# Nanobody edits against a gammaproteobacterial UmuC domain-containing protein

The target, a UmuC domain-containing protein: MFAIVDVNSFYASCEKAFRPDLRDAPVVVLSNNDGCIIARSKEAKALGIRMGVPWFQVKKKNFPIKVNVLSSNYALYADMSNRVMTVLGTLAPRLEVYSIDEAFMDVSGVECSTDYEAFGQQVRSEVRAATGLTVGVGPTKTLAKSAQWSSKEWPQFMVRRLNRFF

The starting nanobody, numbered sequentially along its chain: QVQLQESGGGLVQPGGSLRLSCAASGSIYRIGDMGWYRQAPGKQREQVATIDSYGDTEYADSVKGRFTISRDNAKNTVYLQMNSLKPEDTAVYYCNALAFINRVILISSWGQGTQVTVSS

Predicted starting complex, target first:
Amino acid sequence: MFAIVDVNSFYASCEKAFRPDLRDAPVVVLSNNDGCIIARSKEAKALGIRMGVPWFQVKKKNFPIKVNVLSSNYALYADMSNRVMTVLGTLAPRLEVYSIDEAFMDVSGVECSTDYEAFGQQVRSEVRAATGLTVGVGPTKTLAKSAQWSSKEWPQFMVRRLNRFF
Amino acid sequence: QVQLQESGGGLVQPGGSLRLSCAASGSIYRIGDMGWYRQAPGKQREQVATIDSYGDTEYADSVKGRFTISRDNAKNTVYLQMNSLKPEDTAVYYCNALAFINRVILISSWGQGTQVTVSS
């Protein structure tokens, strides 16, 4: 059995990680190939900034606060991803890295002896302590698709909905 | 390289329906967000609907309740079911995908567009 772990707003969160001035600021990250928004912080989402549009079109709107606009820095993102995956690897016997911001953890040993919600909180706490990044933890897409979920297996999380609890 | 091919556009009467399809191909590790955008002559391109890899959707207010986005991850294809079409829906409809070309790099790719015309 596997849990999905994803890093919340990964590219934007990486850009904030060592920038105290950006901690609570709206941040957008642009594609290097066409200048379209490929990531947005929660503050930018709250301003109504949409994914996939060229920043040039969006900047014509008057926002009540400054929006911080950054080009993609993949060296930073790869480094931060490695740090996250290293932490996850210490928390489970097997880790399957799916992408820079997403991995599957083998939780078979956890399910025999512990509360899955408490495990998810441990993962979040450990990653936050080591990297400053926030992750979502939830059931695999296979478990969610099978609709075989029961009260004993996982809390009613989809990966995206874990952001609402933190 | 990631290539997107739209299909399903055409001429339809007001109140009618169309279904757009967009298939992604090329050097793709995986597809993230996919979406439909439209541009009428003399106007800026606007978001119509988006869907992420988990199936969560977002719609423009002008199309809520009339349009439905869906995807088939096995085929790397996104669909837009357009019902109750109005003349103001007339535009070129573009598909967009955010695609990982490897485990690290996410790129934005656009289709060539398909014309939708709603007129009597």

All structures and binding changes were computational predictions, not laboratory measurements.

## 1. Position 30

The CDR1 edit p.Arg30Gln was predicted to be deleterious. Arg30 had lain against target Tyr98 and formed salt bridges with target Asp101 and Glu102. The mutant could not be placed reliably, plausibly because neutral glutamine cannot balance that acidic pair.

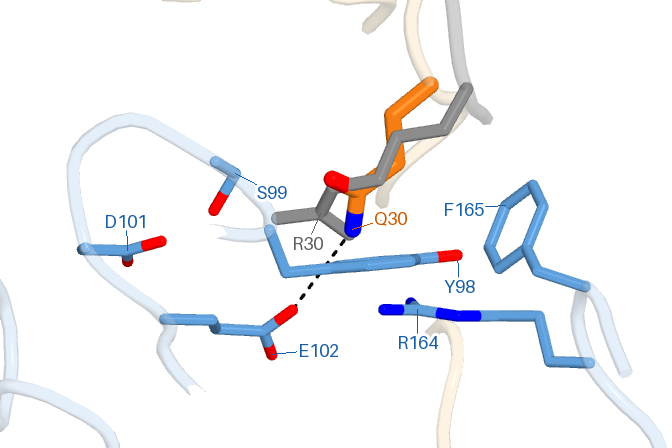
The p.Arg30Gln edit (old side chain gray, new orange), with target residues including Tyr98, Asp101 and Glu102 in blue. Throughout, dashed lines are the polar contacts of just the one model drawn; the discussion ignores those that don't recur across predictions.

## 2. Positions 104 and 105

In CDR3, p.Val104Ile/p.Ile105Gly gave a predicted loss. Both original residues had touched target Tyr74, and Val104 also met target Ile100. No dependable binding mode emerged. Glycine may have sacrificed hydrophobic contact and loosened the loop, although neither edit was tested alone.

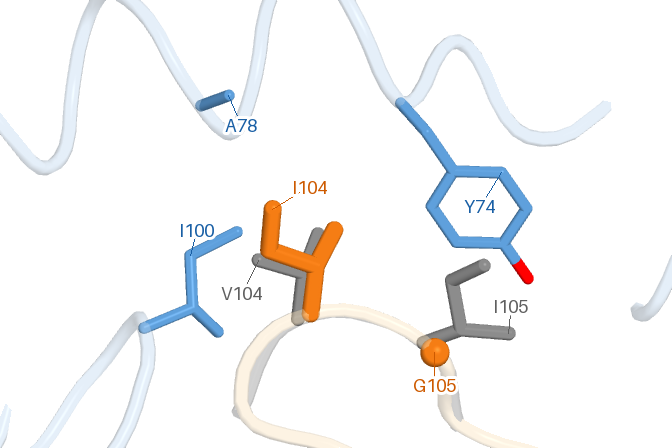
The p.Val104Ile/p.Ile105Gly edits with target Tyr74, Ala78 and Ile100.

## 3. Positions 29 and 105

The pair p.Tyr29Arg/p.Ile105Leu was expected to hurt. Tyr29 in CDR1 had hydrogen-bonded to the backbone of target Tyr98, while Ile105 rested on target Tyr74. The mutant's placement was uncertain; either the missing phenol or leucine's different branching could have been responsible.

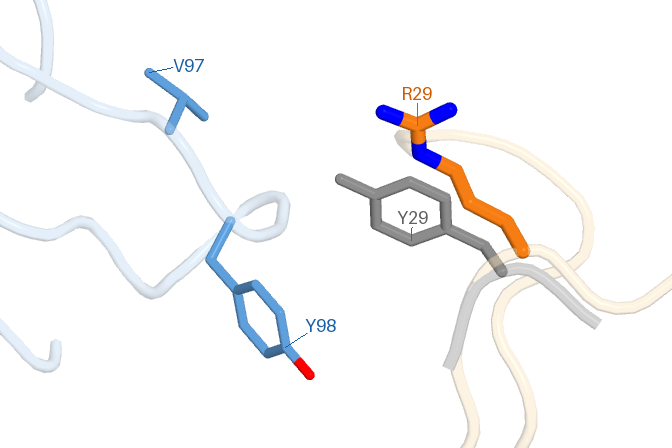
The p.Tyr29Arg edit beside target Val97 and Tyr98.

## 4. Positions 103 and 106

With p.Arg103Gly/p.Leu106Pro, the nanobody was less likely to bind, by the model. The backbones of Arg103 and Leu106 had hydrogen-bonded to target Ile100 and Tyr74, respectively. No convincing complex resulted. Glycine adds flexibility and proline lacks an amide hydrogen, so either might have disturbed CDR3.

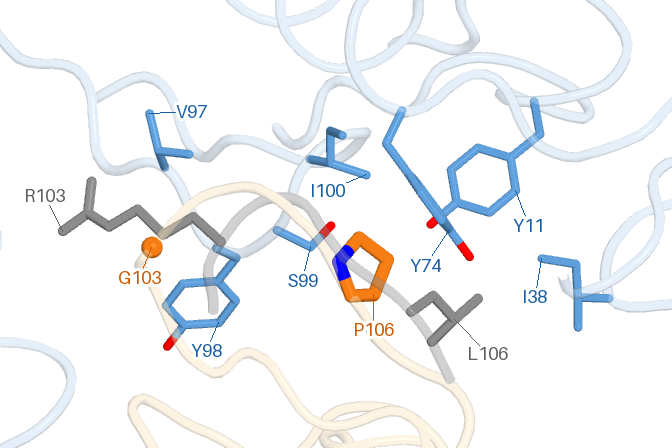
The p.Arg103Gly/p.Leu106Pro edits with target Tyr11, Ile38, Tyr74 and Ile100.

## 5. Position 106

The edit p.Leu106Lys produced a predicted gain, and this mutant replaced the starting design as the incumbent. Like leucine, lysine lay against target Tyr11 and Ile38, but it added a hydrogen bond to the latter's backbone. Its hydrocarbon stem and polar tip apparently suited a hydrophobic surface with accessible backbone.

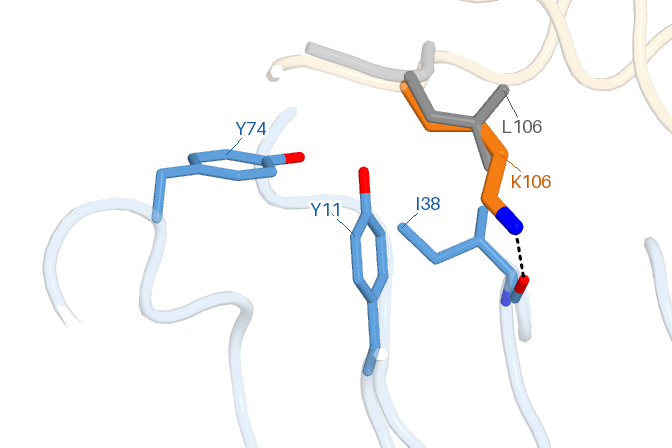
The p.Leu106Lys edit among target Tyr11, Ile38 and Tyr74.

## 6. Position 100

The predicted effect of p.Phe100Thr in CDR3 was strongly negative. The binder's phenyl ring had contacted target Ile100, and without it the model found no reliable arrangement. Threonine was probably too small and polar to cover that surface.

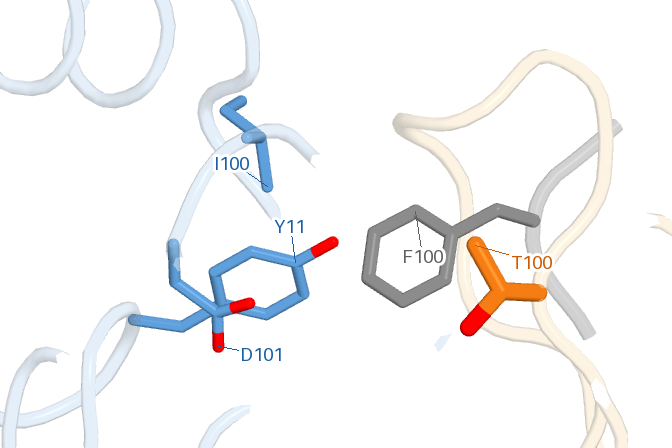
The p.Phe100Thr edit with target Tyr11, Ile100 and Asp101.

## 7. Position 32

A large predicted gain followed p.Gly32Arg in CDR1, which was carried forward. Glycine had made no stable contact, whereas arginine formed salt bridges with target Asp101 and Glu102. Although binder Arg30 gave up its bridge to target Asp101, a second positive side chain appeared to complement this acidic patch.

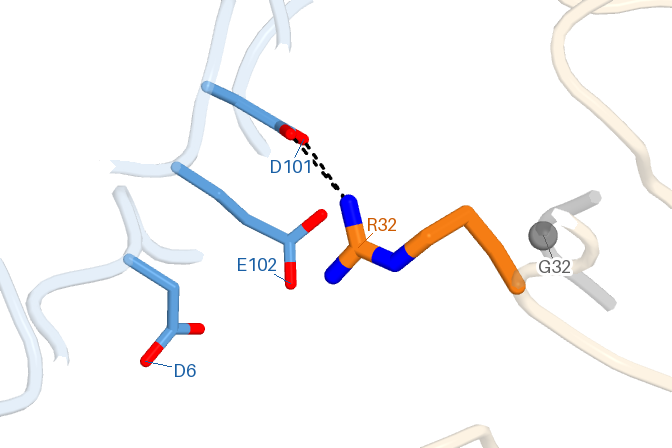
The p.Gly32Arg edit near target Asp6, Asp101 and Glu102.

## 8. Positions 53 and 54

The CDR2 pair p.Ser53Gly/p.Tyr54Phe was predicted to be deleterious. Position 53 made no persistent contact in either form. Tyr54 had touched target Asp6 and hydrogen-bonded to target Glu102; phenylalanine instead settled against target Ile4, Met158 and Arg161. Losing the hydroxyl was a plausible cause, though glycine's flexibility could have contributed.

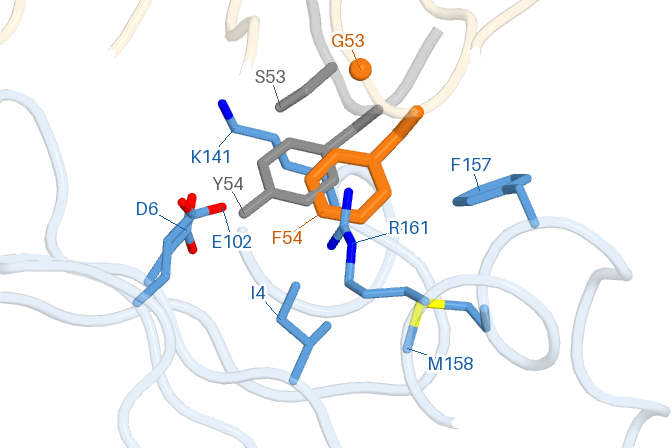
The p.Ser53Gly/p.Tyr54Phe edits with target Ile4, Asp6, Glu102, Met158 and Arg161.

## 9. Position 100

The edit p.Phe100Tyr was predicted to be neutral, leaving the incumbent in place. Tyrosine preserved contacts with target Ser99 and Ile100, reached target Tyr11 and hydrogen-bonded to target Asp101. The retained ring probably explained its tolerance, but the added contacts brought no evident advantage.

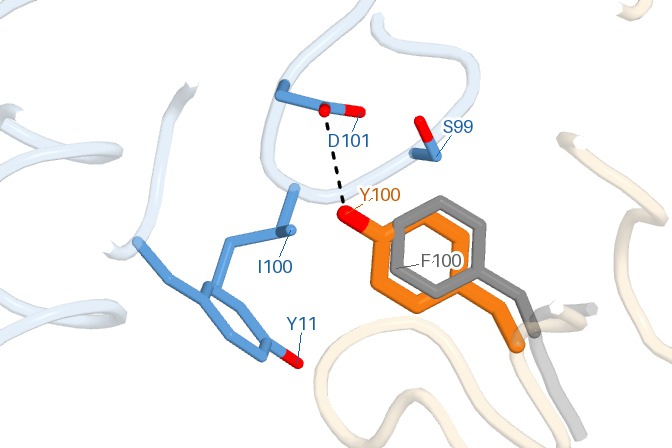
The p.Phe100Tyr edit with target Tyr11, Ser99, Ile100 and Asp101.

## 10. Position 106

The edit p.Lys106Arg gave a predicted loss. Arginine kept lysine's packing against target Tyr11 and Ile38 and added a salt bridge to target Asp101, while its backbone bonded to target Tyr74 rather than Tyr11. These contacts did not readily explain the loss.

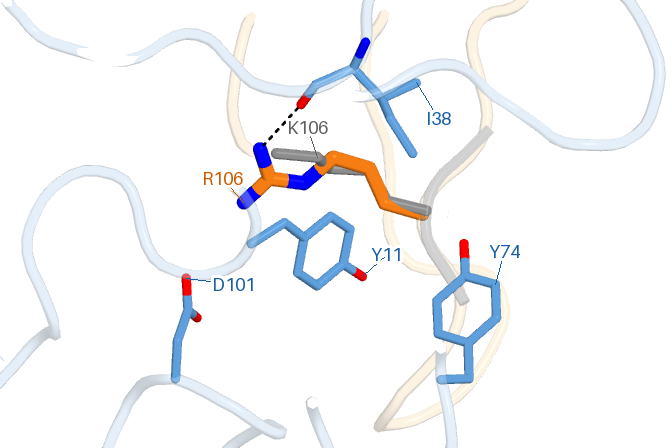
The p.Lys106Arg edit among target Tyr11, Ile38, Tyr74 and Asp101.

## 11. Positions 100 and 104

The combination p.Phe100Tyr/p.Val104Pro was expected to help, and both edits entered the incumbent. The nanobody shifted on the target, with Tyr100 hydrogen-bonding to target Asp101. Pro104 retained valine's backbone bond to target Tyr11 but lost its packing against target Tyr74 and Ile100. Since tyrosine alone had been neutral, proline seemed necessary for the gain, perhaps by stiffening CDR3, either independently or in concert with Tyr100.

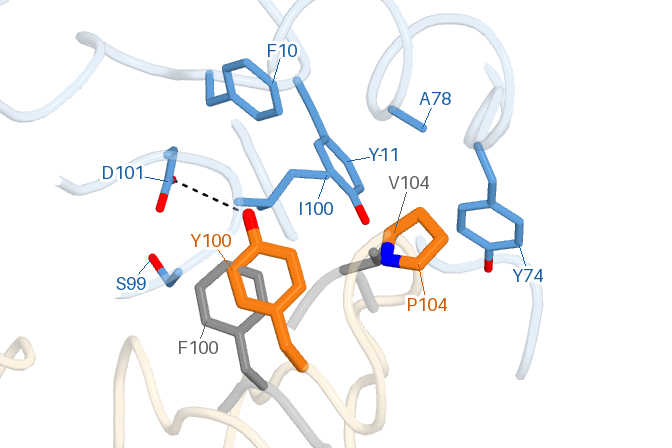
The p.Phe100Tyr/p.Val104Pro edits with target Tyr11, Tyr74, Ile100 and Asp101.

## 12. Positions 58 and 106

The model rated the p.Glu58Asp/p.Lys106Leu mutant far less likely to bind and could not position it with confidence. Glu58 in CDR2 had formed salt bridges with target Arg40 and Arg50, which the shorter aspartate might struggle to reach. Leucine could not supply lysine's side-chain bond to the backbone of target Ile38. The two effects could not be separated.

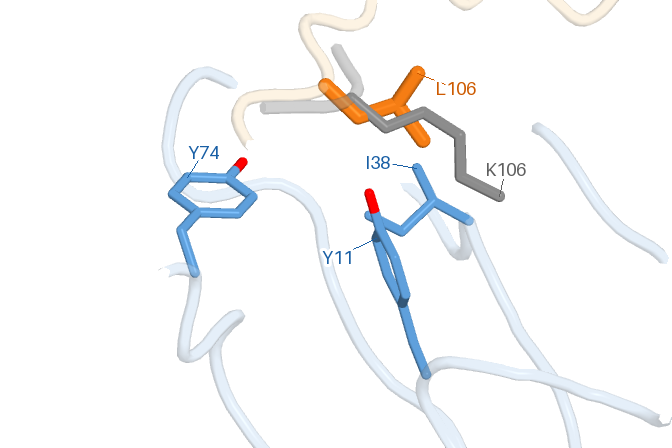
The p.Lys106Leu edit with target Tyr11, Ile38 and Tyr74.

## 13. Positions 29 and 54

For p.Tyr29Phe/p.Tyr54Gly, the predicted effect was negative. Either ring at position 29 contacted target Ser99. Gly54, however, only grazed target Lys141 and Thr142, losing tyrosine's packing against target Ile4 and Asp6 and its bond to target Glu102. This implicated position 54 without isolating it.

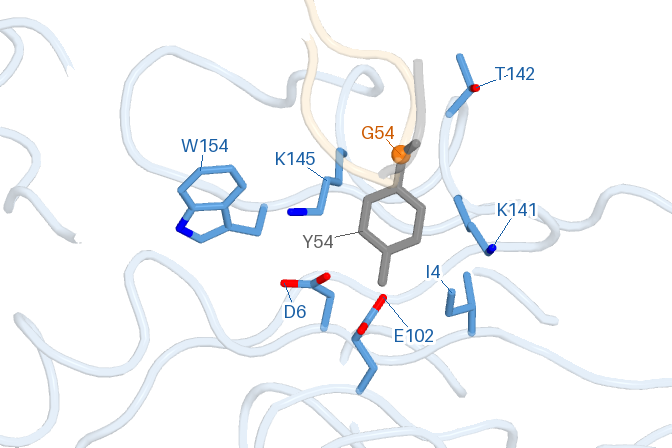
The p.Tyr54Gly edit with target Ile4, Asp6, Glu102, Lys141 and Thr142.

## 14. Position 107

In CDR3, p.Ile107Tyr left predicted binding essentially unchanged and was not retained. Both side chains rested against target Asn33, suggesting that the larger ring found little more to engage.

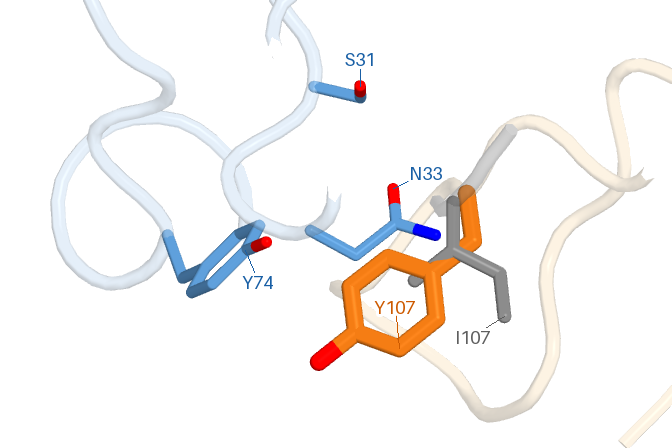
The p.Ile107Tyr edit near target Ser31, Asn33 and Tyr74.

## 15. Position 107

The edit p.Ile107Leu was predicted to be neutral, and the incumbent stood. Leucine preserved the contact with target Asn33, which appeared insensitive to side-chain branching.

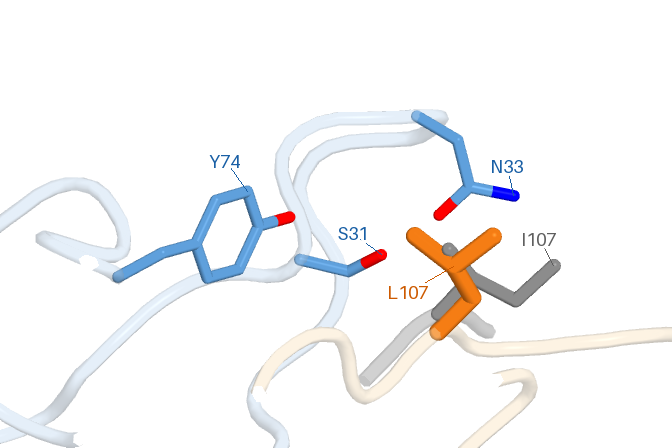
The p.Ile107Leu edit near target Ser31, Asn33 and Tyr74.

## What the predictions favored

The best design carried p.Gly32Arg/p.Phe100Tyr/p.Val104Pro/p.Leu106Lys, with a confidently modelled interface and a large predicted gain over the start.

Its sequence was: QVQLQESGGGLVQPGGSLRLSCAASGSIYRIRDMGWYRQAPGKQREQVATIDSYGDTEYADSVKGRFTISRDNAKNTVYLQMNSLKPEDTAVYYCNALAYINRPIKISSWGQGTQVTVSS

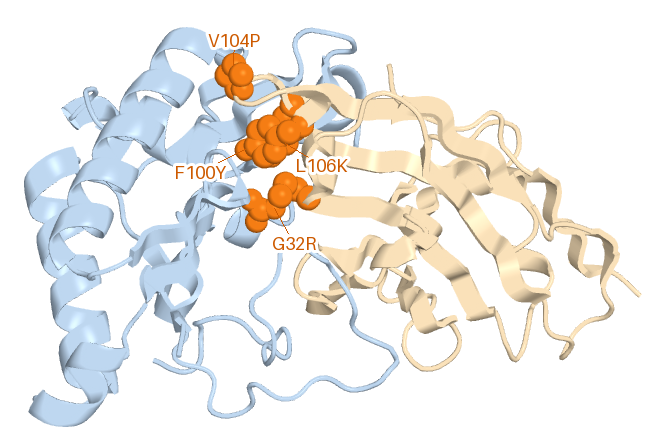
The final complex, with the target pale blue, the binder pale orange and side chains differing from the start as orange spheres.

The predictions favored charge complementarity: binder Arg30 and Arg32 facing the target's Asp101–Glu102 patch and, less certainly, binder Glu58 facing target Arg40 and Arg50. In CDR3 they favored an aromatic residue at 100 against target Ile100, proline at 104 alongside Tyr100, and lysine at 106 against target Tyr11 and Ile38. Position 107 tolerated each bulky side chain tried. Binder framework residues, including Tyr37, Gln47 and Trp110, also made contacts but were never varied.

The model disfavored removing the charge at binder position 30, losing the ring at 100, and having leucine or arginine instead of lysine at 106. Paired edits argued more tentatively for keeping Tyr54 and for avoiding glycine at 103 or 105 and proline at 106.